An acidic surface is an awkward thing to bind, because each carboxylate that gets covered loses water and needs another partner. This site, on a SPOR domain-containing protein from Cyanobacteriota, mixed acids (E27, E76, D80, E82, E85) with nonpolar residues (L72, V84, P86, M88) across helix, loop and strand.

Target: MFSPVYSLRSGDSFMVPTGLVFVRFAEGVPAESHQDAIEQAGYKINEIPPYAPHAAWVYAQSGEIADALSQLSKLEAIPDVENVEPQMLMQRSHR

Starting antibody Fv: VH: QVQLVQSGAEVKKPGSSVKVSCKSSGGYKSIRLLSWVRQAPGQGLDWMGGINQNEDTTAYAQKFQGRVTISADIFSNTAYMELNSLTSEDTAVYFCARLLKRTSGYSMAVWGQGTTVTVSS VL: QSALTQPPAVSGTPGQRVTISCSGSDSNVDLDGVNWYQQFPGTAPKLLIYSANKRPSVVPDRFSGSKSGTSASLAISGLQSEDEAEYYCAASVDDSITQVFGGGTQLTVL

The predicted pose of the binder on its target:
């Protein structure tokens, strides 16, 4: 499986999206209670961390990483979303 | 965590315009939901307008309608507020604030540091 | 003239409970969504209470909000000298991004 490759500068390192997006709701708001809104935004819940019930890892329903990144504003429009963060990994190219 | 960093202080002549920038940094950098609020010396908070690009709407307070333009550049994660036809009464600190949707209405959850605009002859 | 009315000043002594009222008569302003902002001199406002009675995790639990009819209230229990600040209520108009602020309330800790 190939991910889109992003570079933040002209060096030997770059950021690679995984297709997961972290959504954090306001404290005390269960992420599960917004499952329908997340699905209407074009995502599905991958995991709700046990110690953070107000947060969820989500992915694009299409399975495409590009869709996960291009639709972040739809997650932001859900009531009580405090933060939306795509998961990015640092990689170095082999030479 | 999201931070809003505004452009530096400005000194303007009456009749001119000012354009204040507000750049989102840290975490998710979208500026699609944003408010502009000003505060004249010794006065309260005065909502100027805001943008909701998720619903393609822009709103302005009536007292600023026709003089203020709010815009955003999603590629640079920077929003702008331009105020025209300045008078000494426009001397104030100008804030941007990120709007968060709530079950009822919106909250201004993250605020920029403020930009002082001084209008003097 | 603001659609939200606040007293211009309130005062209390350390350890007391004080309340700040916010009254709205405009039917287009839903106080279920009232926010409270705290502002120290020379700084940006800070969100203290949202959705009438919800508190961001960083805000001490001695700050609380309530709403009844056309009035909302901010309560500060266990008043401390560092609570001396300006407090603003605000709400959305017609469930939109349009905001209205109250006139602000200066809290003095005696």
């Amino acid at each position: 499986m190939f991910s889109p490759v992003y570079s933040l500068r002209s060096g030997d390192s770059f950021m690679v999206p995984t297709g997961l997006v972290f959504v954090r709701f306001a404290e005390g708001v269960p992420a599960e209670s917004h499952q329908d809104a997340i699905e209407q935004a074009g995502y599905k819940i991958n995991e709700i961390p046990p110690y953070a019930p107000h947060a969820a890892w989500v992915y694009a329903q299409s399975g495409e990483i590009a869709d996960a990144l291009s639709q972040l504003s739809k997650l932001e429009a859900i009531p009580d979303v405090e933060n939306v963060e795509p998961q990015m990994l640092m990689q170095r190219s082999h030479r | 965590q999201v931070q809003l960093v505004q452009s530096g202080a400005e000194v303007k002549k009456p009749g001119s315009s000012v354009k204040v920038s507000c750049k989102s940094s840290g975490g998710y950098k979208s500026i699609r939901l944003l408010s502009w609020v000003r505060q004249a010396p010794g006065q309260g908070l005065d909502w100027m307008g805001g943008i909701n690009q998720n619903e393609d709407t822009t709103a302005y307070a009536q007292k600023f309608q026709g003089r203020v333009t709010i815009s955003a550049d999603i590629f640079s994660n920077t929003a702008y507020m331009e105020l025209n036809s300045l008078t000494s009464e426009d001397t104030a600190v100008y804030f941007c604030a990120r709007l968060l949707k709530r079950t009822s209405g919106y909250s201004m959850a993250v605020w920029g540091q403020g930009t002082t605009v001084t209008v003097s002859s | 003239q603001s659609a939200l009315t606040q007293p211009p000043a309130v005062s209390g002594t350390p350890g007391q409970r004080v309340t700040i009222s916010c009254s709205g008569s405009d039917s287009n302003v839903d106080l279920d969504g009232v926010n409270w902002y705290q502002q120290f001199p020379g700084t940006a406002p800070k969100l203290l209470i949202y959705s009438a009675n919800k508190r961001p995790s960083v805000v001490p639990d001695r700050f609380s909000g309530s709403k009844s009819g056309t009035s909302a209230s901010l309560a500060i229990s266990g008043l401390q000298s560092e609570d001396e600040a300006e407090y603003y209520c605000a709400a959305s108009v017609d469930d939109s991004i349009t905001q209205v602020f109250g006139g602000g309330t200066q809290l003095t800790v005696l």

Binder residues are marked HC (heavy chain) or LC (light chain) and numbered sequentially along each chain; unmarked residues are the target's. All structures and binding effects were computed, not measured. Each step modified the baseline, the best design up to then.

## Step 1: HC S30K + LC A52G

In this variant, the predicted interaction was essentially preserved. In CDR-H1, HC S30 had hydrogen-bonded to E76, whereas lysine only grazed it, so the added charge gained no salt bridge. LC 52 had no consistent contact either way. Neither substitution was kept.

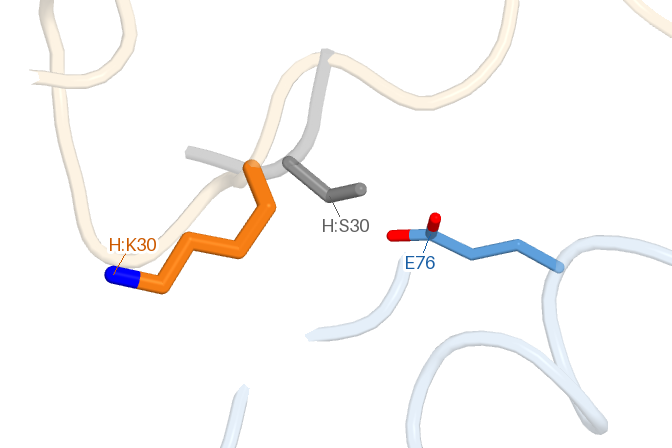
HC S30K near E76, with the old side chain gray, the new one orange and target residues blue. Each close-up shows one of several predicted models, with close polar atoms joined by dashes; a bond that most other predictions lack is treated as absent in the text.

## Step 2: HC Y28V + HC N54F

Edited this way, the binder was predicted to bind far less strongly. HC Y28 had rested against L72, E76 and V84, and HC N54, in CDR-H2, against S73. The variant could not be placed reliably. Valine may have been too short, or phenylalanine too bulky. The baseline stood.

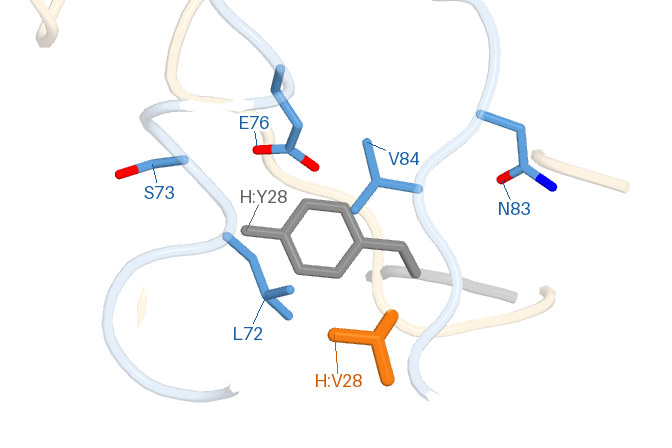
HC Y28V with L72, S73, E76, N83 and V84.

## Step 3: HC Y28K + HC S30Q + LC Y50K + LC S57G

These substitutions severely undermined the modelled interaction and were dropped. The HC Y28 ring and the serine that bonded to E76 were replaced, as were two LC residues skirting E27. No dependable pose remained, suggesting that extra positive charge was not enough in itself.

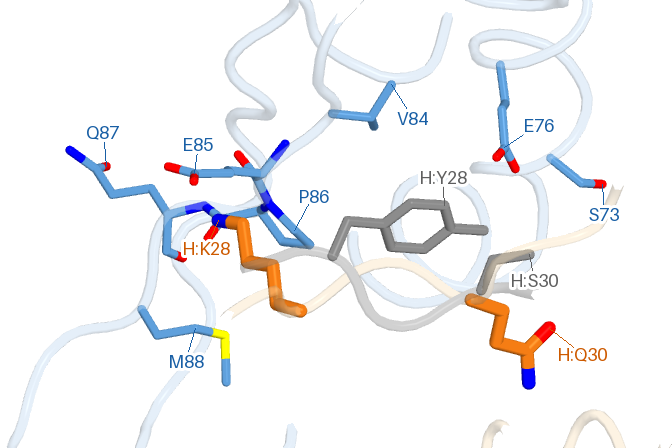
HC Y28K + HC S30Q, overlaid on the earlier pose, near E76, V84 and P86.

## Step 4: HC K29R + HC Q53S

The computed verdict was improved binding, and this became the baseline. HC K29 had made no lasting contact, but arginine lay against L72 and E76 and formed a salt bridge with the latter. Its long chain and broad charged tip plausibly suited that mixed helix face. HC 53 stayed out of contact, though an indirect effect was possible. Elsewhere, LC S57 gained a hydrogen bond to E27, and HC Y28 left V84.

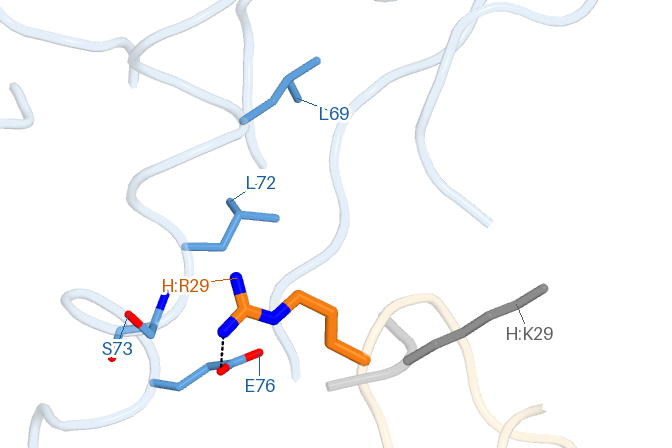
HC K29R with L69, L72, S73 and E76.

## Step 5: HC N54Y + HC L100S

Adding this pair made predicted binding much weaker, so it was discarded. HC N54 had touched S73 and hydrogen-bonded to E76, while HC L100, in CDR-H3, had leaned on E82. The pose became uncertain, perhaps from crowding at the helix or lost nonpolar cover for E82.

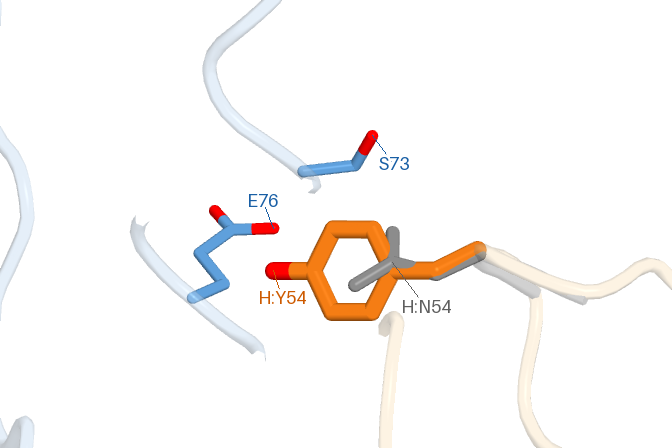
HC N54Y, overlaid on the earlier pose, with S73 and E76.

## Step 6: HC G27N + LC Y50R

In this variant, the predicted interaction was weakened, and the baseline stayed. Both positions had made only glancing contacts. Now HC N27 hydrogen-bonded to the V84 backbone and framework residue LC R50 formed a salt bridge with D80, but HC Y28 lost L72. The new polar bonds may not have repaid that loss and the cost of shedding water.

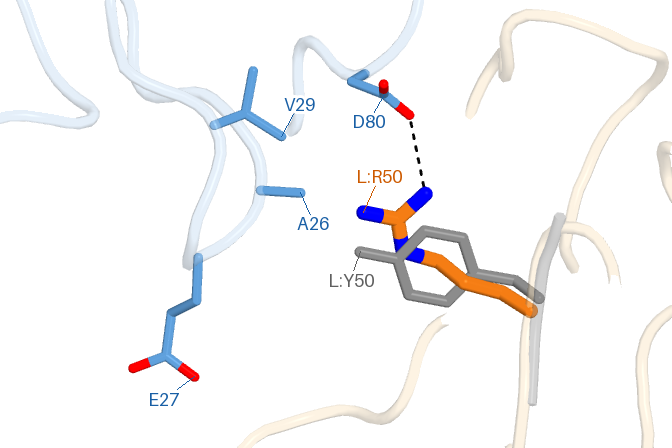
LC Y50R with A26, E27, V29 and D80.

## Step 7: HC Y28I + HC L100I + HC T103S + LC Y50F

With these changes, the binder was expected to bind less strongly, and none was retained. HC Y28 had spanned L72 and P86, whereas isoleucine held neither, making it the likeliest cause. HC I100 still met E82, HC S103 brushed P79 but no longer D80, and LC F50 kept tyrosine's light contacts.

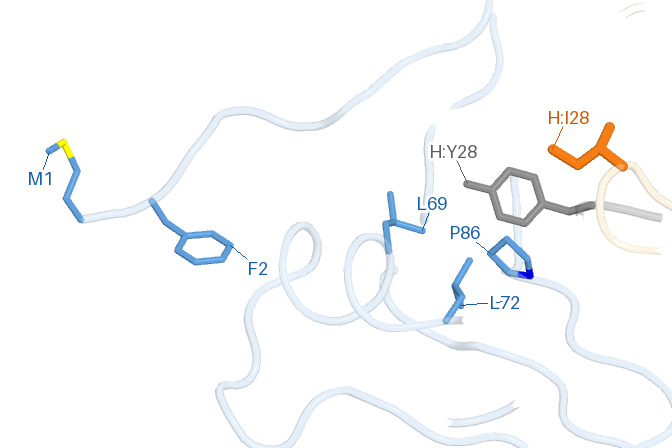
HC Y28I with L69, L72 and P86.

## Step 8: HC S30K + HC N54S + HC L100I + LC S57N

This set reinforced the modelled interaction and became the baseline. HC I100 lay against E82 as leucine had, and HC K30 skimmed E76, which serine no longer reached. HC S54 only grazed S73 and lost asparagine's bond to E76. The LC 57 bond to E27 and the HC R29 salt bridge also disappeared. These contacts did not explain the gain.

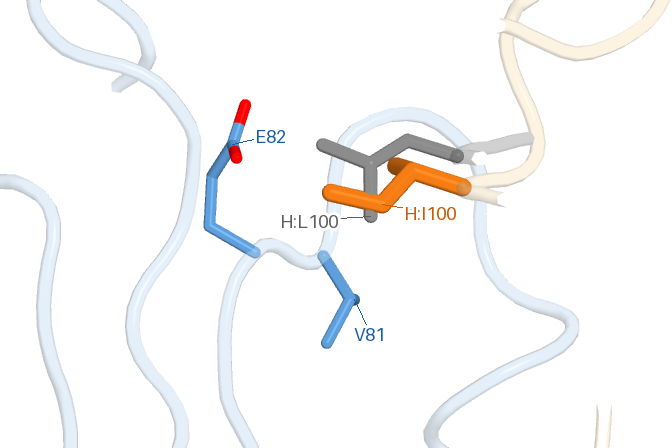
HC L100I with V81 and E82.

## Step 9: HC I100L + HC R102H

The computed verdict was greatly reduced binding, and the pair was dropped. HC R102 had formed salt bridges with D80 and E82, and the variant had no convincing pose. Leucine had served at HC 100 before, so suspicion fell on histidine, which is shorter than arginine and mostly neutral.

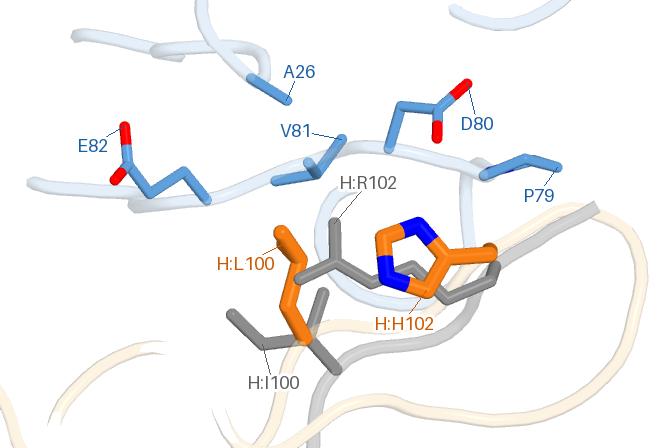
HC I100L + HC R102H with P79, D80, V81 and E82.

## Step 10: HC R102Y + LC Y50F

Adding these made predicted binding far weaker, leaving the baseline unchanged. No reliable placement emerged. LC F50 had kept its peripheral contacts in step 7, which pointed toward HC Y102, unable to offset the charges of D80 and E82.

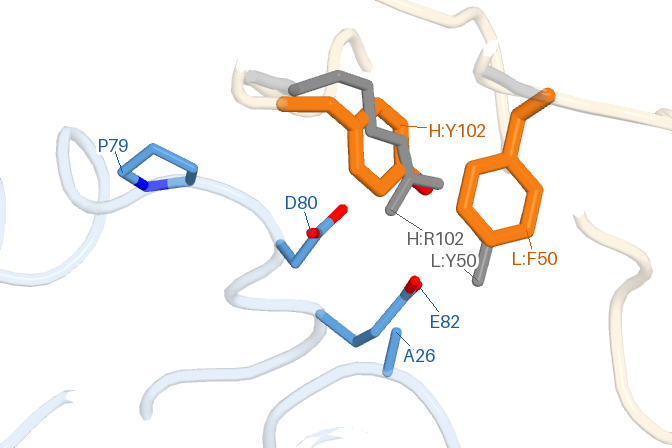
HC R102Y + LC Y50F, overlaid on the earlier pose, with A26, P79, D80 and E82.

## Step 11: HC R32L + HC R102K

In this variant, the predicted interaction was sharply weakened, and it was set aside. HC R32 had sat against S73, and the pose was now uncertain. Lysine kept the charge at HC 102 but lacked arginine's forked tip, which can engage neighboring acids together. Either substitution could have been responsible.

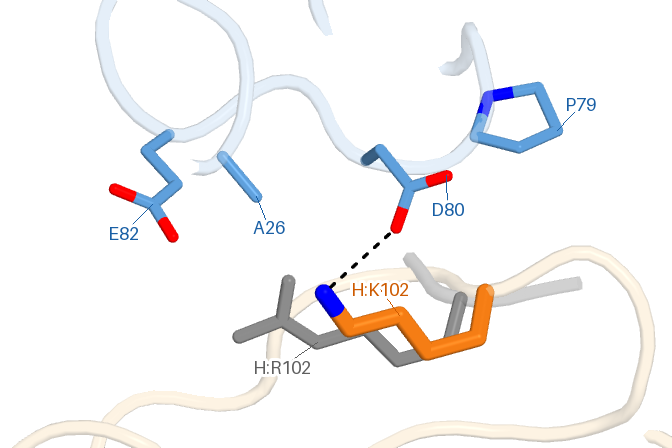
HC R102K with A26, P79, D80 and E82.

## Step 12: HC Y28W + HC L34I

So edited, the binder was predicted to bind more strongly, giving a new baseline. HC Y28 had by then covered P86 and M88. Tryptophan kept both, reached L72 and added a backbone hydrogen bond with E85. Its larger ring probably fitted the nonpolar patch better, although HC L34I, away from the target, may have contributed.

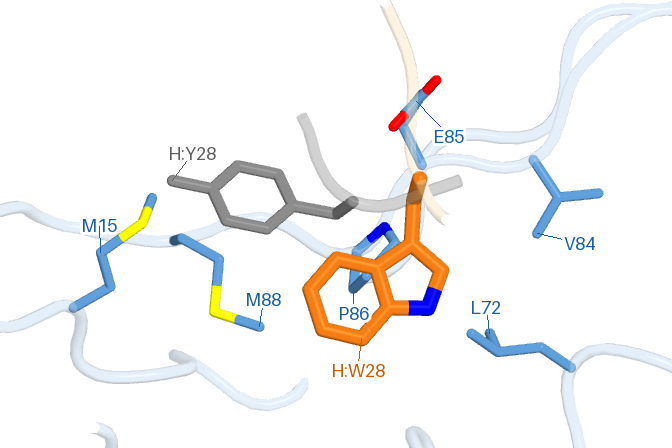
HC Y28W with L72, V84, E85, P86 and M88.

## Step 13: HC S104P + LC A52G

This pair left the modelled interaction about the same and was not adopted. Neither position contacted the target consistently, before or after. HC K101 came to rest against P79, without evident benefit.

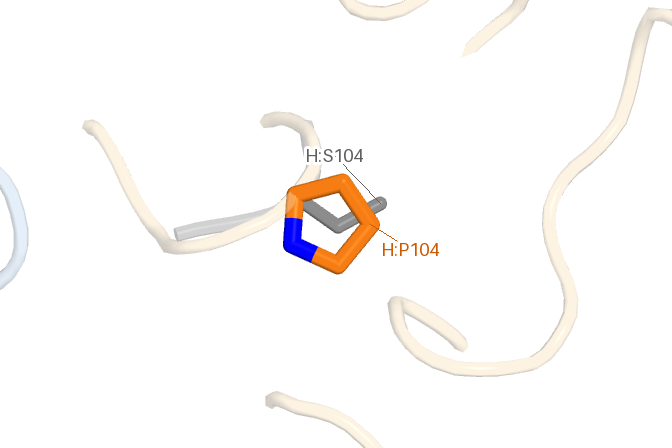
HC S104P, with no target residue near enough to draw.

## Step 14: HC W28V + HC R98H + HC I100H + HC K101E

The computed verdict was much poorer binding, so the baseline held. Besides the tryptophan, this replaced HC R98, bonded to the E82 backbone, HC I100, against E82, and HC K101, paired backbone to backbone with D80. The variant had no trustworthy pose. Glutamate near D80 was plausibly repulsive, but no single cause could be isolated.

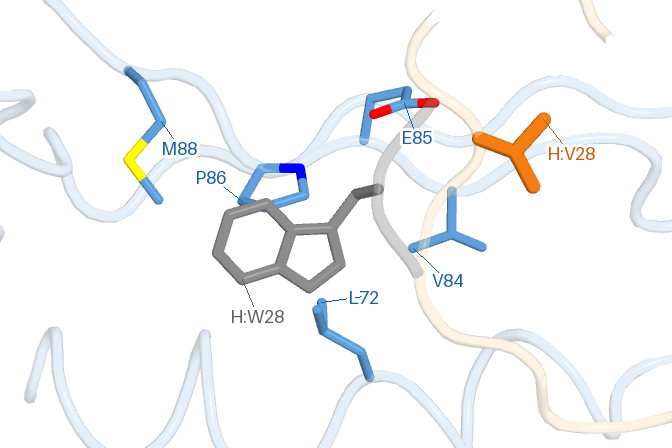
HC W28V, overlaid on the earlier pose, with L72, E85, P86 and M88.

## Step 15: HC R32Q + HC S54A

Adding these made expected binding far weaker, and neither was kept. HC R32 now formed a salt bridge with E76, while HC S54 merely brushed S73. With the pose unresolved, the lost charge seemed the likelier explanation.

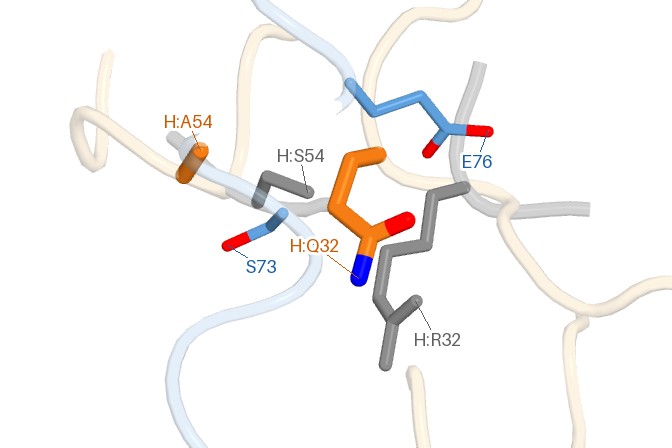
HC R32Q + HC S54A with S73 and E76.

## Step 16: HC R32T + LC N57K

In this variant, the predicted interaction was greatly weakened, and it was rejected. Threonine offered E76 a hydrogen bond in place of the salt bridge, and LC K57 lost asparagine's faint contact with E27. HC W28 also lost its bond to E85, and HC K30 its bonds to N83 and the V84 backbone. HC R32 may therefore have helped position CDR-H1 as a whole.

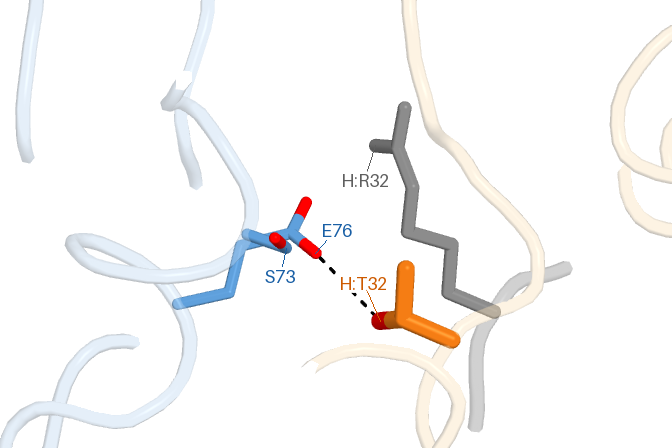
HC R32T with S73 and E76.

## The resulting design

The best design came from step 12 and carried HC Y28W + K29R + S30K + L34I + Q53S + N54S + L100I, with LC S57N. Its predicted binding was far better than the start's, with moderate confidence in the modelled interface.

Final Fv: VH: QVQLVQSGAEVKKPGSSVKVSCKSSGGWRKIRLISWVRQAPGQGLDWMGGINSSEDTTAYAQKFQGRVTISADIFSNTAYMELNSLTSEDTAVYFCARLIKRTSGYSMAVWGQGTTVTVSS VL: QSALTQPPAVSGTPGQRVTISCSGSDSNVDLDGVNWYQQFPGTAPKLLIYSANKRPNVVPDRFSGSKSGTSASLAISGLQSEDEAEYYCAASVDDSITQVFGGGTQLTVL

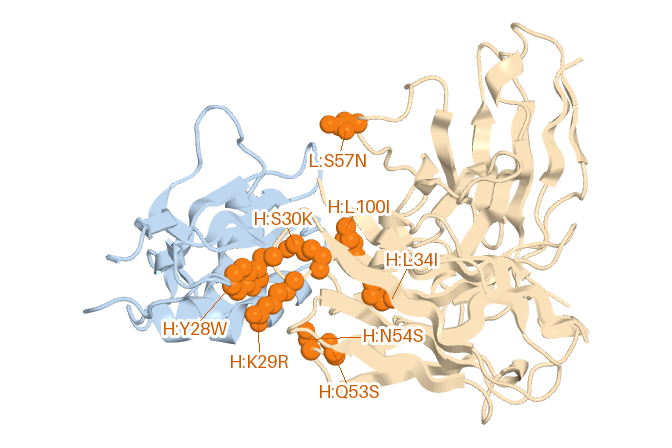
The final complex, with the target pale blue, the binder pale orange and changed side chains as orange spheres.

## What this target wants

The predictions favored a large aromatic at HC 28, preferably tryptophan, over L72, P86 and M88, flanked by well-placed positive charges. Arginine at HC 32 met E76, arginine at HC 102 met D80 and E82, and lysine at HC 30 ended up pairing with E85 and bonding to N83 and V84. Isoleucine or leucine suited HC 100 against E82, while HC R98 and HC K101 held the backbone of E82 and D80.

They disfavored smaller or non-aromatic residues at HC 28, aromatics at HC 54, and any tested replacement of HC R32 or HC R102, though each came with other substitutions. Adding positive charge at LC 50 or LC 57 never accompanied a predicted gain, so the placement of a charge appeared to matter more than the total.